Biochemist: The target is a bacterial DUF3467 domain-containing protein, possibly one domain of it: MTTKNDDVSTDVKAGEGAVPPEAVASKIIWNDSNMTSKYANVSNVATTSDEVMFLFGTSTAWNSAQKDVVVNLSDRIIMTPSAAKRFQQVLTRTLEEYEKKFGQLD

The starting binder is a nanobody: QVQLVEYGGGSVQAGGYLRLSCVASGSIFPFDIMGWYRQAPGKERELVASIIRNGDTYYADSVKGRFTISRDNAKNTVYLQMNSLKPEDTAVYYCAANRGVGPPKIYWGQGTQVTVSS

Predicted complex (target, then binder):
């Protein structure tokens, strides 16, 4: 395998006499040919010792303390706890960047 | 500041139709739920219809089959087509919107009068 890391972040200036060997990195191919898209405005998360379960769905009702709210669940995604932790970190970073560009979410 | 403005109210005979629209301005963030409430004199404000960003809808039983809600997300506009109007539909109709389910702030329009005479 390659001896070069997969990060080619050095500032390479025009005309330099040495070009680093091209890194051989595993590429990620995001195959979306069977992917579906869902809208969700409600989510819930539950855990067992072995799993984190994300539930996604929709509700057309405003939050009212006096009425039952129906949530139509469309998807359950199951991760290991370690995978869920990584997801949390990516989501947090992404929303922080969103707020920097567009203002604080309320 | 967020502003919701309703259009299309008025007076009509029973069996007639009206179409309301509501344009939301002053927000760079998407609205999730948009919809319509109404309030008749001496009564509490009640939900008439709502629509979420993907197009899924809710209707109060009293208006199912007669009213149709729709939205244009690019224009931040929600519509209510009201057919087969009855005198009991007489009310002030309020546009409403929020940015999500949870502890949401509901944004309200000023209201538009709908009067259905016998």
């Amino acid at each position: 395998m390659t001896t070069k890391n997969d990060d080619v972040s050095t500032d390479v200036k025009a005309g330099e006499g040495a070009v680093p060997p091209e890194a051989v990195a595993s590429k990620i191919i995001w195959n979306d040919s069977n992917m579906t898209s869902k809208y969700a405005n409600v989510s819930n998360v539950a855990t067992t010792s072995d799993e984190v379960m994300f539930l996604f769905g929709t509700s057309t009702a405003w939050n009212s303390a006096q009425k039952d709210v129906v949530v139509n669940l469309s998807d359950r995604i199951i991760m290991t706890p370690s995978a869920a932790k990584r997801f949390q970190q990516v989501l947090t970073r992404t929303l922080e960047e969103y707020e920097k560009k567009f203002g604080q979410l309320d | 500041q967020v502003q919701l403005v309703e259009y299309g109210g008025g007076s009509v005979q029973a069996g007639g139709y009206l179409r309301l629209s509501c344009v939301a301005s002053g927000s760079i963030f998407p609205f999730d739920i948009m919809g319509w409430y109404r309030q008749a004199p001496g009564k509490e404000r009640e939900l008439v219809a709502s629509i979420i960003r993907n197009g899924d809808t809710y209707y109060a039983d009293s208006v199912k089959g007669r009213f149709t809600i729709s939205r244009d997300n690019a224009k931040n506009t929600v519509y209510l087509q009201m057919n087969s109007l009855k005198p009991e539909d007489t009310a002030v109709y309020y546009c409403a919107a929020n940015r999500g389910v949870g502890p949401p702030k509901i944004y309200w329009g000023q209201g538009t009068q709908v009067t259905v005479s016998s």

How does it sit on the target?

Structural biologist: The predictions give it no reliable placement. All structures and binding effects here are computed estimates that still need experimental confirmation. Numbering runs sequentially along each chain, without an antibody scheme, and every edit is in the binder. Each mutant is compared with the reference, the best design so far.

Biochemist: Do N98L and R99H, in CDR3, reduce the binder's hold?

Structural biologist: Yes, the predicted hold is reduced. They remove a polar amide and a dependable positive charge, but neither design settles into a pose, so contacts cannot explain the loss. The start remains the reference.

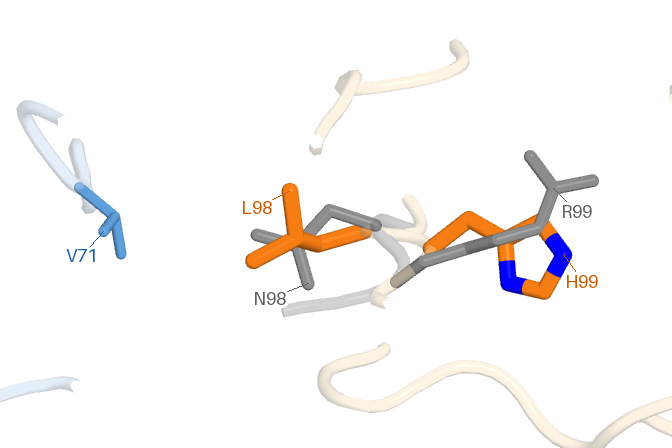
N98L and R99H near target V71, with the old binder laid onto the new pose; old side chains are gray, new ones orange and target residues blue. Here and below, any dashes link polar atoms that lie close in one sampled model; some don't hold up in repeat predictions, and the text doesn't count them.

Biochemist: Do D32E in CDR1 and R53S in CDR2 undermine the reference?

Structural biologist: Yes, they undermine predicted binding. One lengthens an acid and the other trades a long, charged side chain for a small hydroxyl. Placement stays uncertain, and both are dropped.

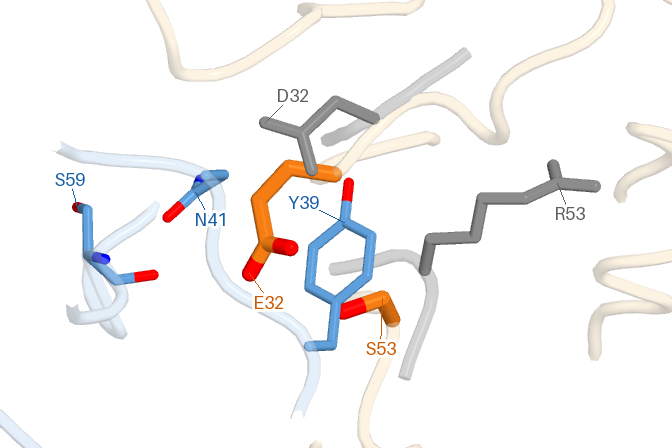
D32E and R53S with target Y39, N41 and S59.

Biochemist: Do D56V in CDR2 and V101L in CDR3 strengthen, weaken or preserve binding?

Structural biologist: They weaken it, by this estimate. Both add hydrophobic surface, but without a trustworthy pose there is no telling what it meets. Neither is kept.

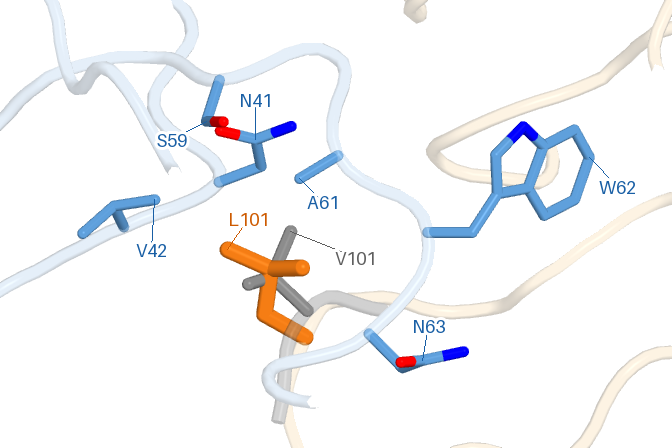
V101L with target residues including V42, A61 and W62.

Biochemist: Verdict on F29S and M34I in CDR1, with V101R?

Structural biologist: Detrimental, as predicted. The mutant loses an aromatic ring and gains a branched side chain and a charge. It is still unplaced, so the cause is unclear and the reference stands.

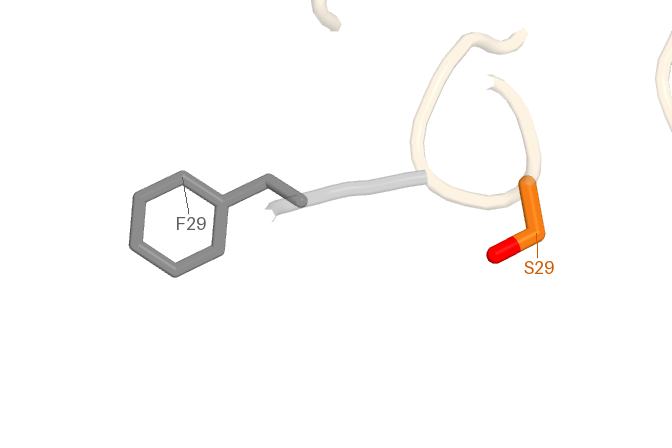
F29S, with the old binder laid onto the new pose and no target residue close enough to draw.

Biochemist: Does P104K, in CDR3, push affinity up or down?

Structural biologist: Up, in the prediction. The binder now takes a defined pose, although its K104 makes no consistent contact with the target. The effect is probably indirect: removing proline's backbone constraint may let CDR3 adopt a more suitable shape. This becomes the reference.

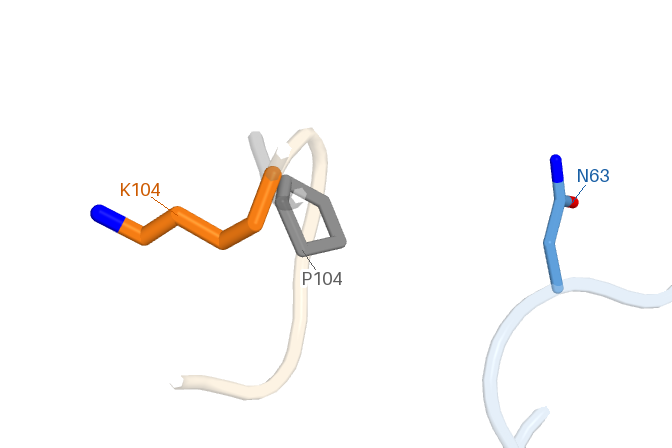
P104K with target N63.

Biochemist: Do G35E in CDR1 and I52T in CDR2 cost us any binding?

Structural biologist: Yes, much of the predicted binding is lost, along with the pose. Binder G35 grazes target W62, while binder I52 rests against target Y39, T58 and T60. Glutamate may crowd the tryptophan, and threonine offers less hydrophobic surface. Either could be responsible, and both are dropped.

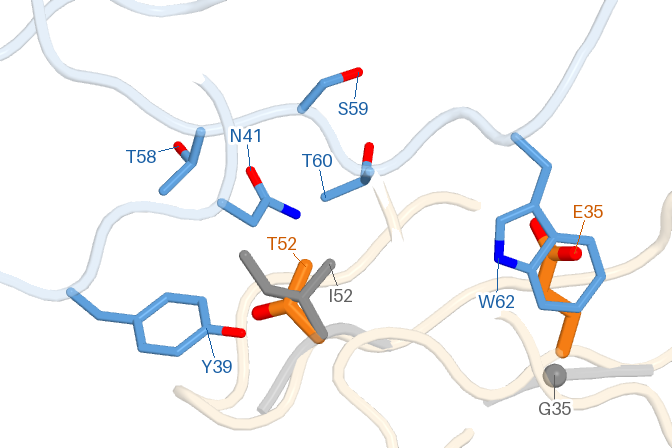
I52T and G35E with target Y39, T58, T60 and W62, the mutant laid onto the reference pose.

Biochemist: Do D32Y and R53Q loosen the hold?

Structural biologist: Yes, the modelled hold is far weaker, with no reliable placement. In the reference, binder D32 hydrogen-bonds to target Y39 and N41, and binder R53 lies against the same Y39. A bulky tyrosine probably cannot reproduce the short acid's bonds, though the glutamine may share the blame. We keep the reference.

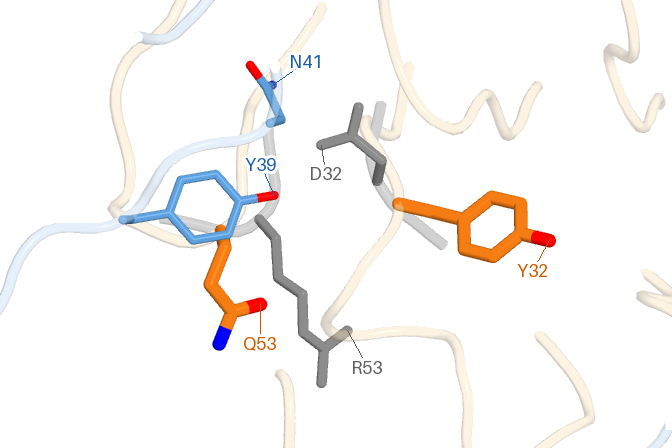
D32Y and R53Q with target Y39 and N41.

Biochemist: Does F29E undermine what the reference does well?

Structural biologist: No, it is predicted to keep pace. The phenylalanine covers target Y98 and F102, in a helix, and the following G103, Q104 and L105. Glutamate retains only L105, and the salt bridge from binder R99 to target D106 also goes. That suggests this patch contributes little. With no gain, the edit is not adopted.

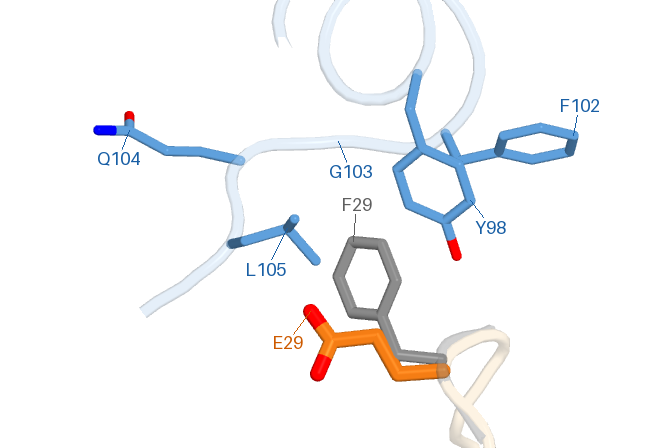
F29E with target Y98, F102 and L105.

Biochemist: What is your estimate for F29L?

Structural biologist: It preserves binding, by this estimate. Leucine keeps hydrophobic contact with target Y98, F102 and L105 and lets go of G103 and Q104. Again the ring seems dispensable, but the reference is unchanged.

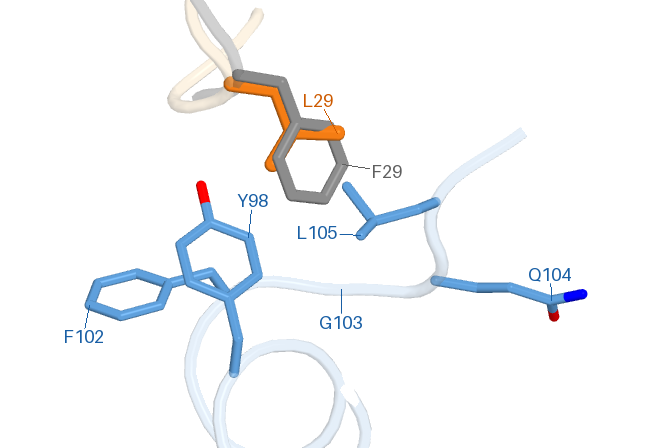
F29L with target Y98, F102 and L105.

Biochemist: Verdict on S50R, in CDR2?

Structural biologist: Severely detrimental in the prediction. The serine hydrogen-bonds to the backbone of target T60, and with arginine the pose dissolves. A small hydroxyl can work close against a backbone, where a long, charged side chain probably has no room. Serine stays.

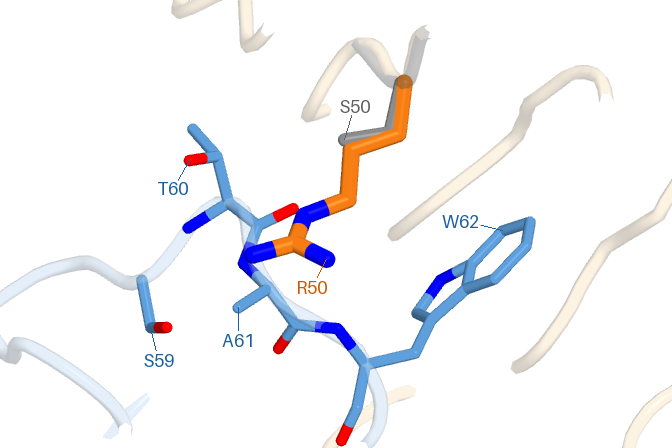
S50R with target T60, A61 and W62, the mutant laid onto the reference pose.

Biochemist: Which way do P30G in CDR1 and R53P move affinity?

Structural biologist: Sharply down, as modelled. Binder P30 only brushes target Y98, and binder R53 leans on target Y39. Glycine could loosen CDR1, while proline constrains CDR2 and removes the long side chain. No dependable pose survives, and both edits are discarded.

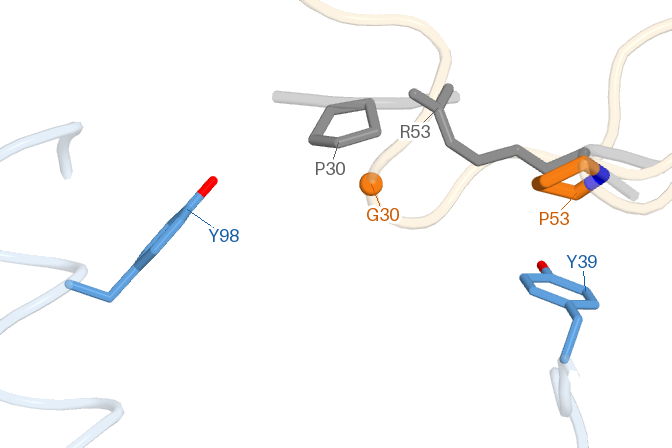
R53P and P30G with target Y39 and Y98.

Biochemist: Does G35P cost us anything?

Structural biologist: Yes, a great deal of predicted binding, and the pose too. The glycine hardly touches target W62, but its lack of a side chain may be what leaves room for that ring. Proline could fill the space or distort the binder's backbone. Crowding would also fit the earlier mutant carrying G35E. Glycine stays.

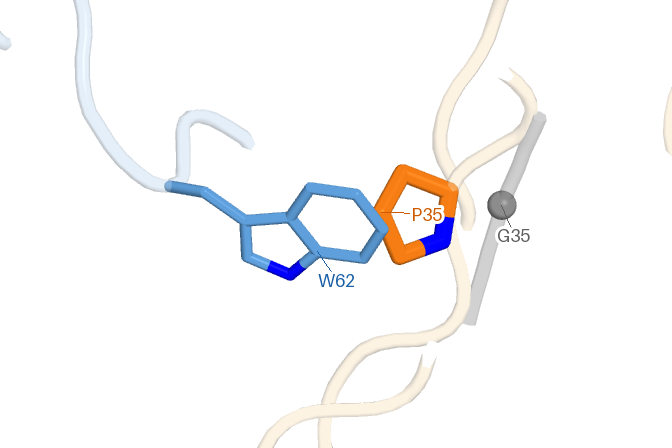
G35P with target W62, the mutant laid onto the reference pose.

Biochemist: Does F29L combined with V101Y reduce the hold?

Structural biologist: No, the predicted hold becomes firmer. Binder V101 has no lasting contact, whereas tyrosine reaches target V42, A61 and V69, a nonpolar surface suited to a broad ring. Binder L29 retains target Y98 and F102, and binder S50 switches its hydrogen bond from the target's T60 backbone to W62.

F29L alone is neutral, so the tyrosine is the likely source of the gain. Leucine and arginine at 101 come with other edits in unplaced mutants, making them poor comparisons. Both F29L and V101Y enter the reference.

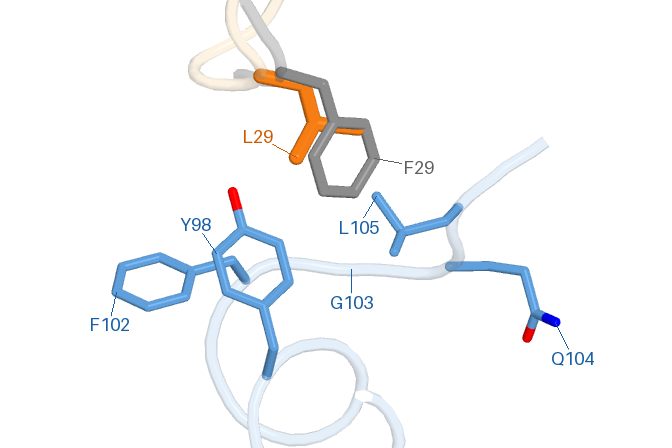
F29L with target Y98, F102 and L105.

Biochemist: Do P30V and Y58D, the latter in CDR2, undermine this reference?

Structural biologist: Yes, they badly undermine predicted binding, and the placement becomes unreliable. Binder P30 and Y58 make only glancing contact, with target Y98 and T60 respectively, which hardly explains such a loss. Loop shape or the added charge may matter. Neither edit is kept.

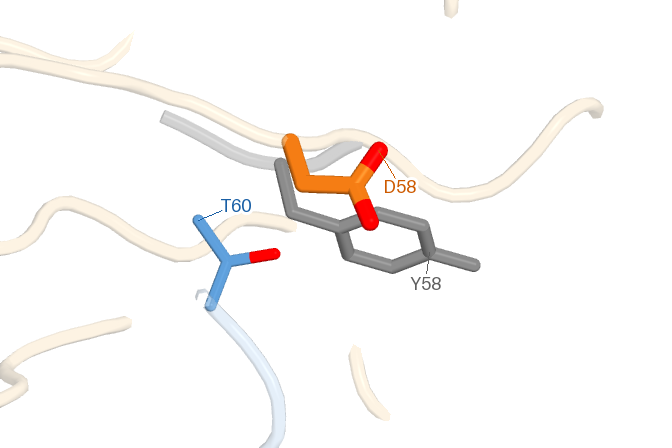
Y58D with target T60.

Biochemist: What is your estimate for I33S in CDR1, T57S in CDR2 and G102L in CDR3?

Structural biologist: They strengthen binding, by this estimate. Like the isoleucine, binder S33 sits against target W62, but its hydroxyl adds a hydrogen bond. Binder position 57 still just grazes target T60. Binder L102 has no steady contact, where glycine brushed target N63, and binder Y101 gains target V71. The new bond is a plausible contributor, but no edit is isolated. All three carry forward.

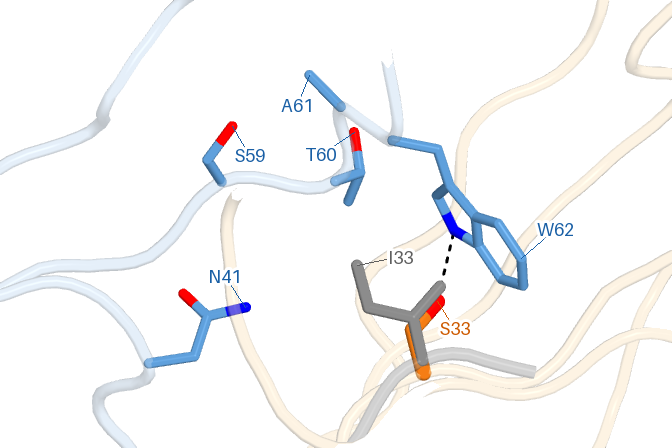
I33S with target T60, A61 and W62.

Biochemist: Verdict on R53G?

Structural biologist: Detrimental, as computed. Arginine's long side chain can lie along the ring of target Y39, which glycine scarcely reaches. Binder Y101 also loses target V71. Lost packing against Y39 would be consistent with the poorer mutants carrying serine, glutamine or proline here, although those have other edits too. Arginine stays.

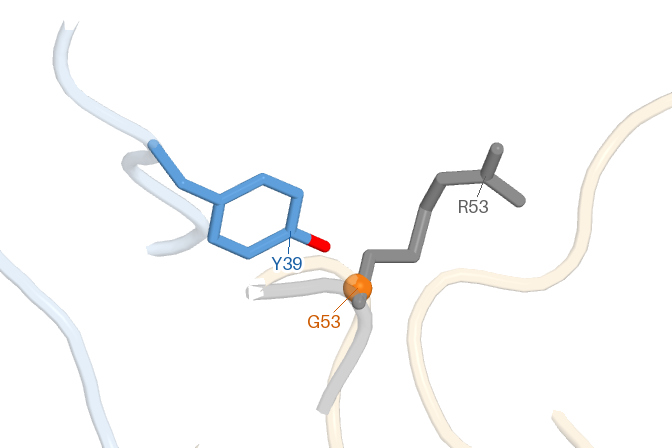
R53G with target Y39.

Biochemist: Do I52P and N98P push affinity up or down?

Structural biologist: Far down, in the prediction. Binder I52 nestles against target Y39, T58 and T60, and binder N98 against target W62. Prolines alter both surfaces and remove backbone hydrogen-bond donors, possibly deforming the loops. The pose is lost, and both are rejected.

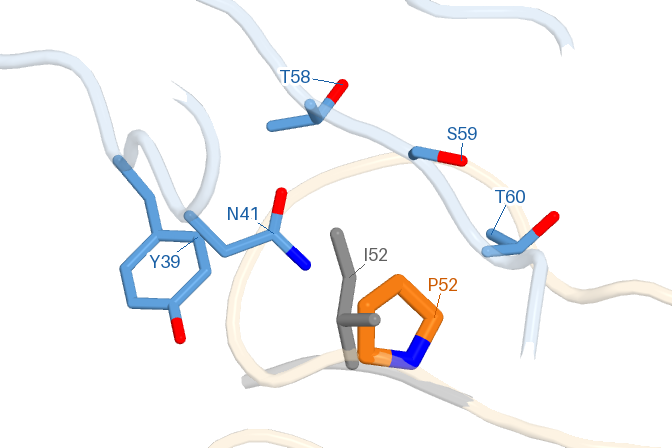
I52P with target Y39, T58 and T60, the mutant laid onto the reference pose.

Biochemist: Do D56E and P103A, the latter in CDR3, cost us binding?

Structural biologist: No, they gain predicted binding. Aspartate only skims target T58 and T60, while the longer glutamate packs against T58 and hydrogen-bonds to it. Binder position 103 shifts its light touch from target W62 to N63. Binder L102 now meets target W62, and framework L47 reaches target A65 and Q66. Longer reach and a freer CDR3 could both help. The pair enters the reference.

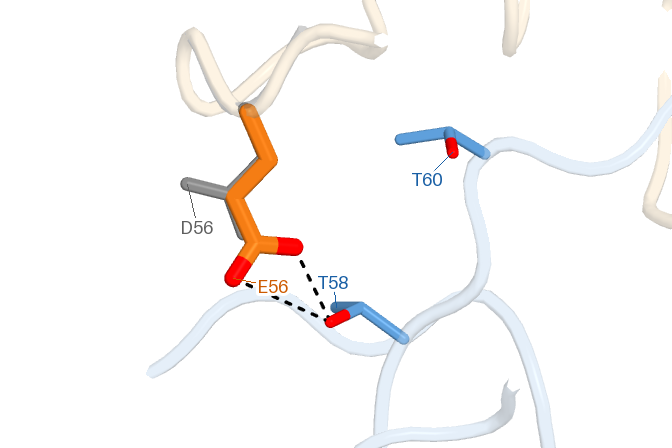
D56E with target T58 and T60.

Biochemist: Do S33P, S50T and L102F reduce the hold?

Structural biologist: Yes, the predicted hold is reduced. Binder P33 still touches target W62 but loses the hydrogen bond. Binder T50 keeps its bond to W62 and packs against target T60, but loses the bond to that residue's backbone, which serine makes in this reference. Binder F102 moves to target V42, leaving the leucine's partners A61, W62 and N63.

Elsewhere, binder D32 shifts its packing from target N41 to Y39, binder Y101 gains target A61 but loses V71, and binder L47 loses target A65. A poorer fit around W62 seems likely, though no single edit can be blamed. None is kept.

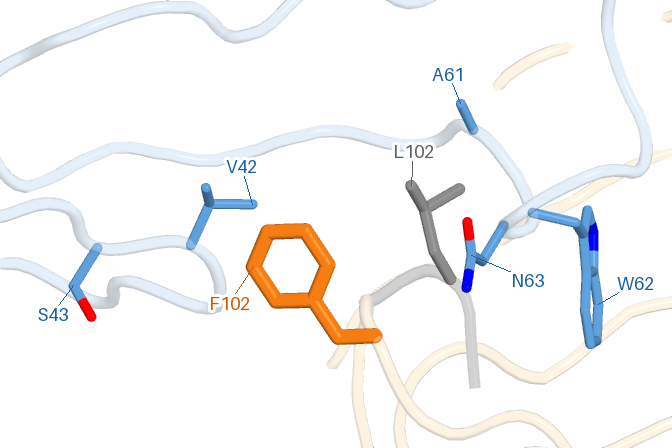
L102F with target V42, A61, W62 and N63.

Biochemist: Which design comes out best overall?

Structural biologist: The one carrying F29L, I33S, D56E, T57S, V101Y, G102L, P103A and P104K. It is predicted to bind far better than the start, with moderate confidence in the interface.

Its sequence is: QVQLVEYGGGSVQAGGYLRLSCVASGSILPFDSMGWYRQAPGKERELVASIIRNGESYYADSVKGRFTISRDNAKNTVYLQMNSLKPEDTAVYYCAANRGYLAKKIYWGQGTQVTVSS

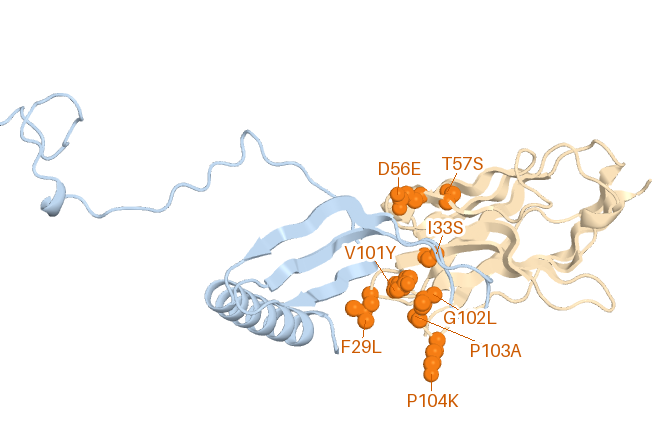
The final complex, with the target pale blue, the binder pale orange and side chains that differ from the start as orange spheres.

Biochemist: So what does this target want from a binder?

Structural biologist: The predictions favor enclosing the target's loop residue W62. Small hydroxyls at binder S33 and S50 hydrogen-bond to it, binder Y37, L47, A96, N98, L102 and I106 pack around it, and binder G35 probably leaves it room.

Around target Y39, N41 and T58, they favor a short acid at binder 32, a branched hydrophobic side chain at 52, a long arginine at 53 and a glutamate at 56, though only position 53 is tested alone. Tyrosine at binder 101 suits the surface around target V42, V69 and V71, and lysine is preferred to proline at binder 104, apparently indirectly. Binder 29, facing the target's helix, tolerates quite different side chains.

The predictions argue against proline at binder 35, arginine at 50 and glycine at 53. Every mutant that introduces a proline fares worse, as do those replacing binder P30 or Y58, so even a lightly contacting residue deserves caution.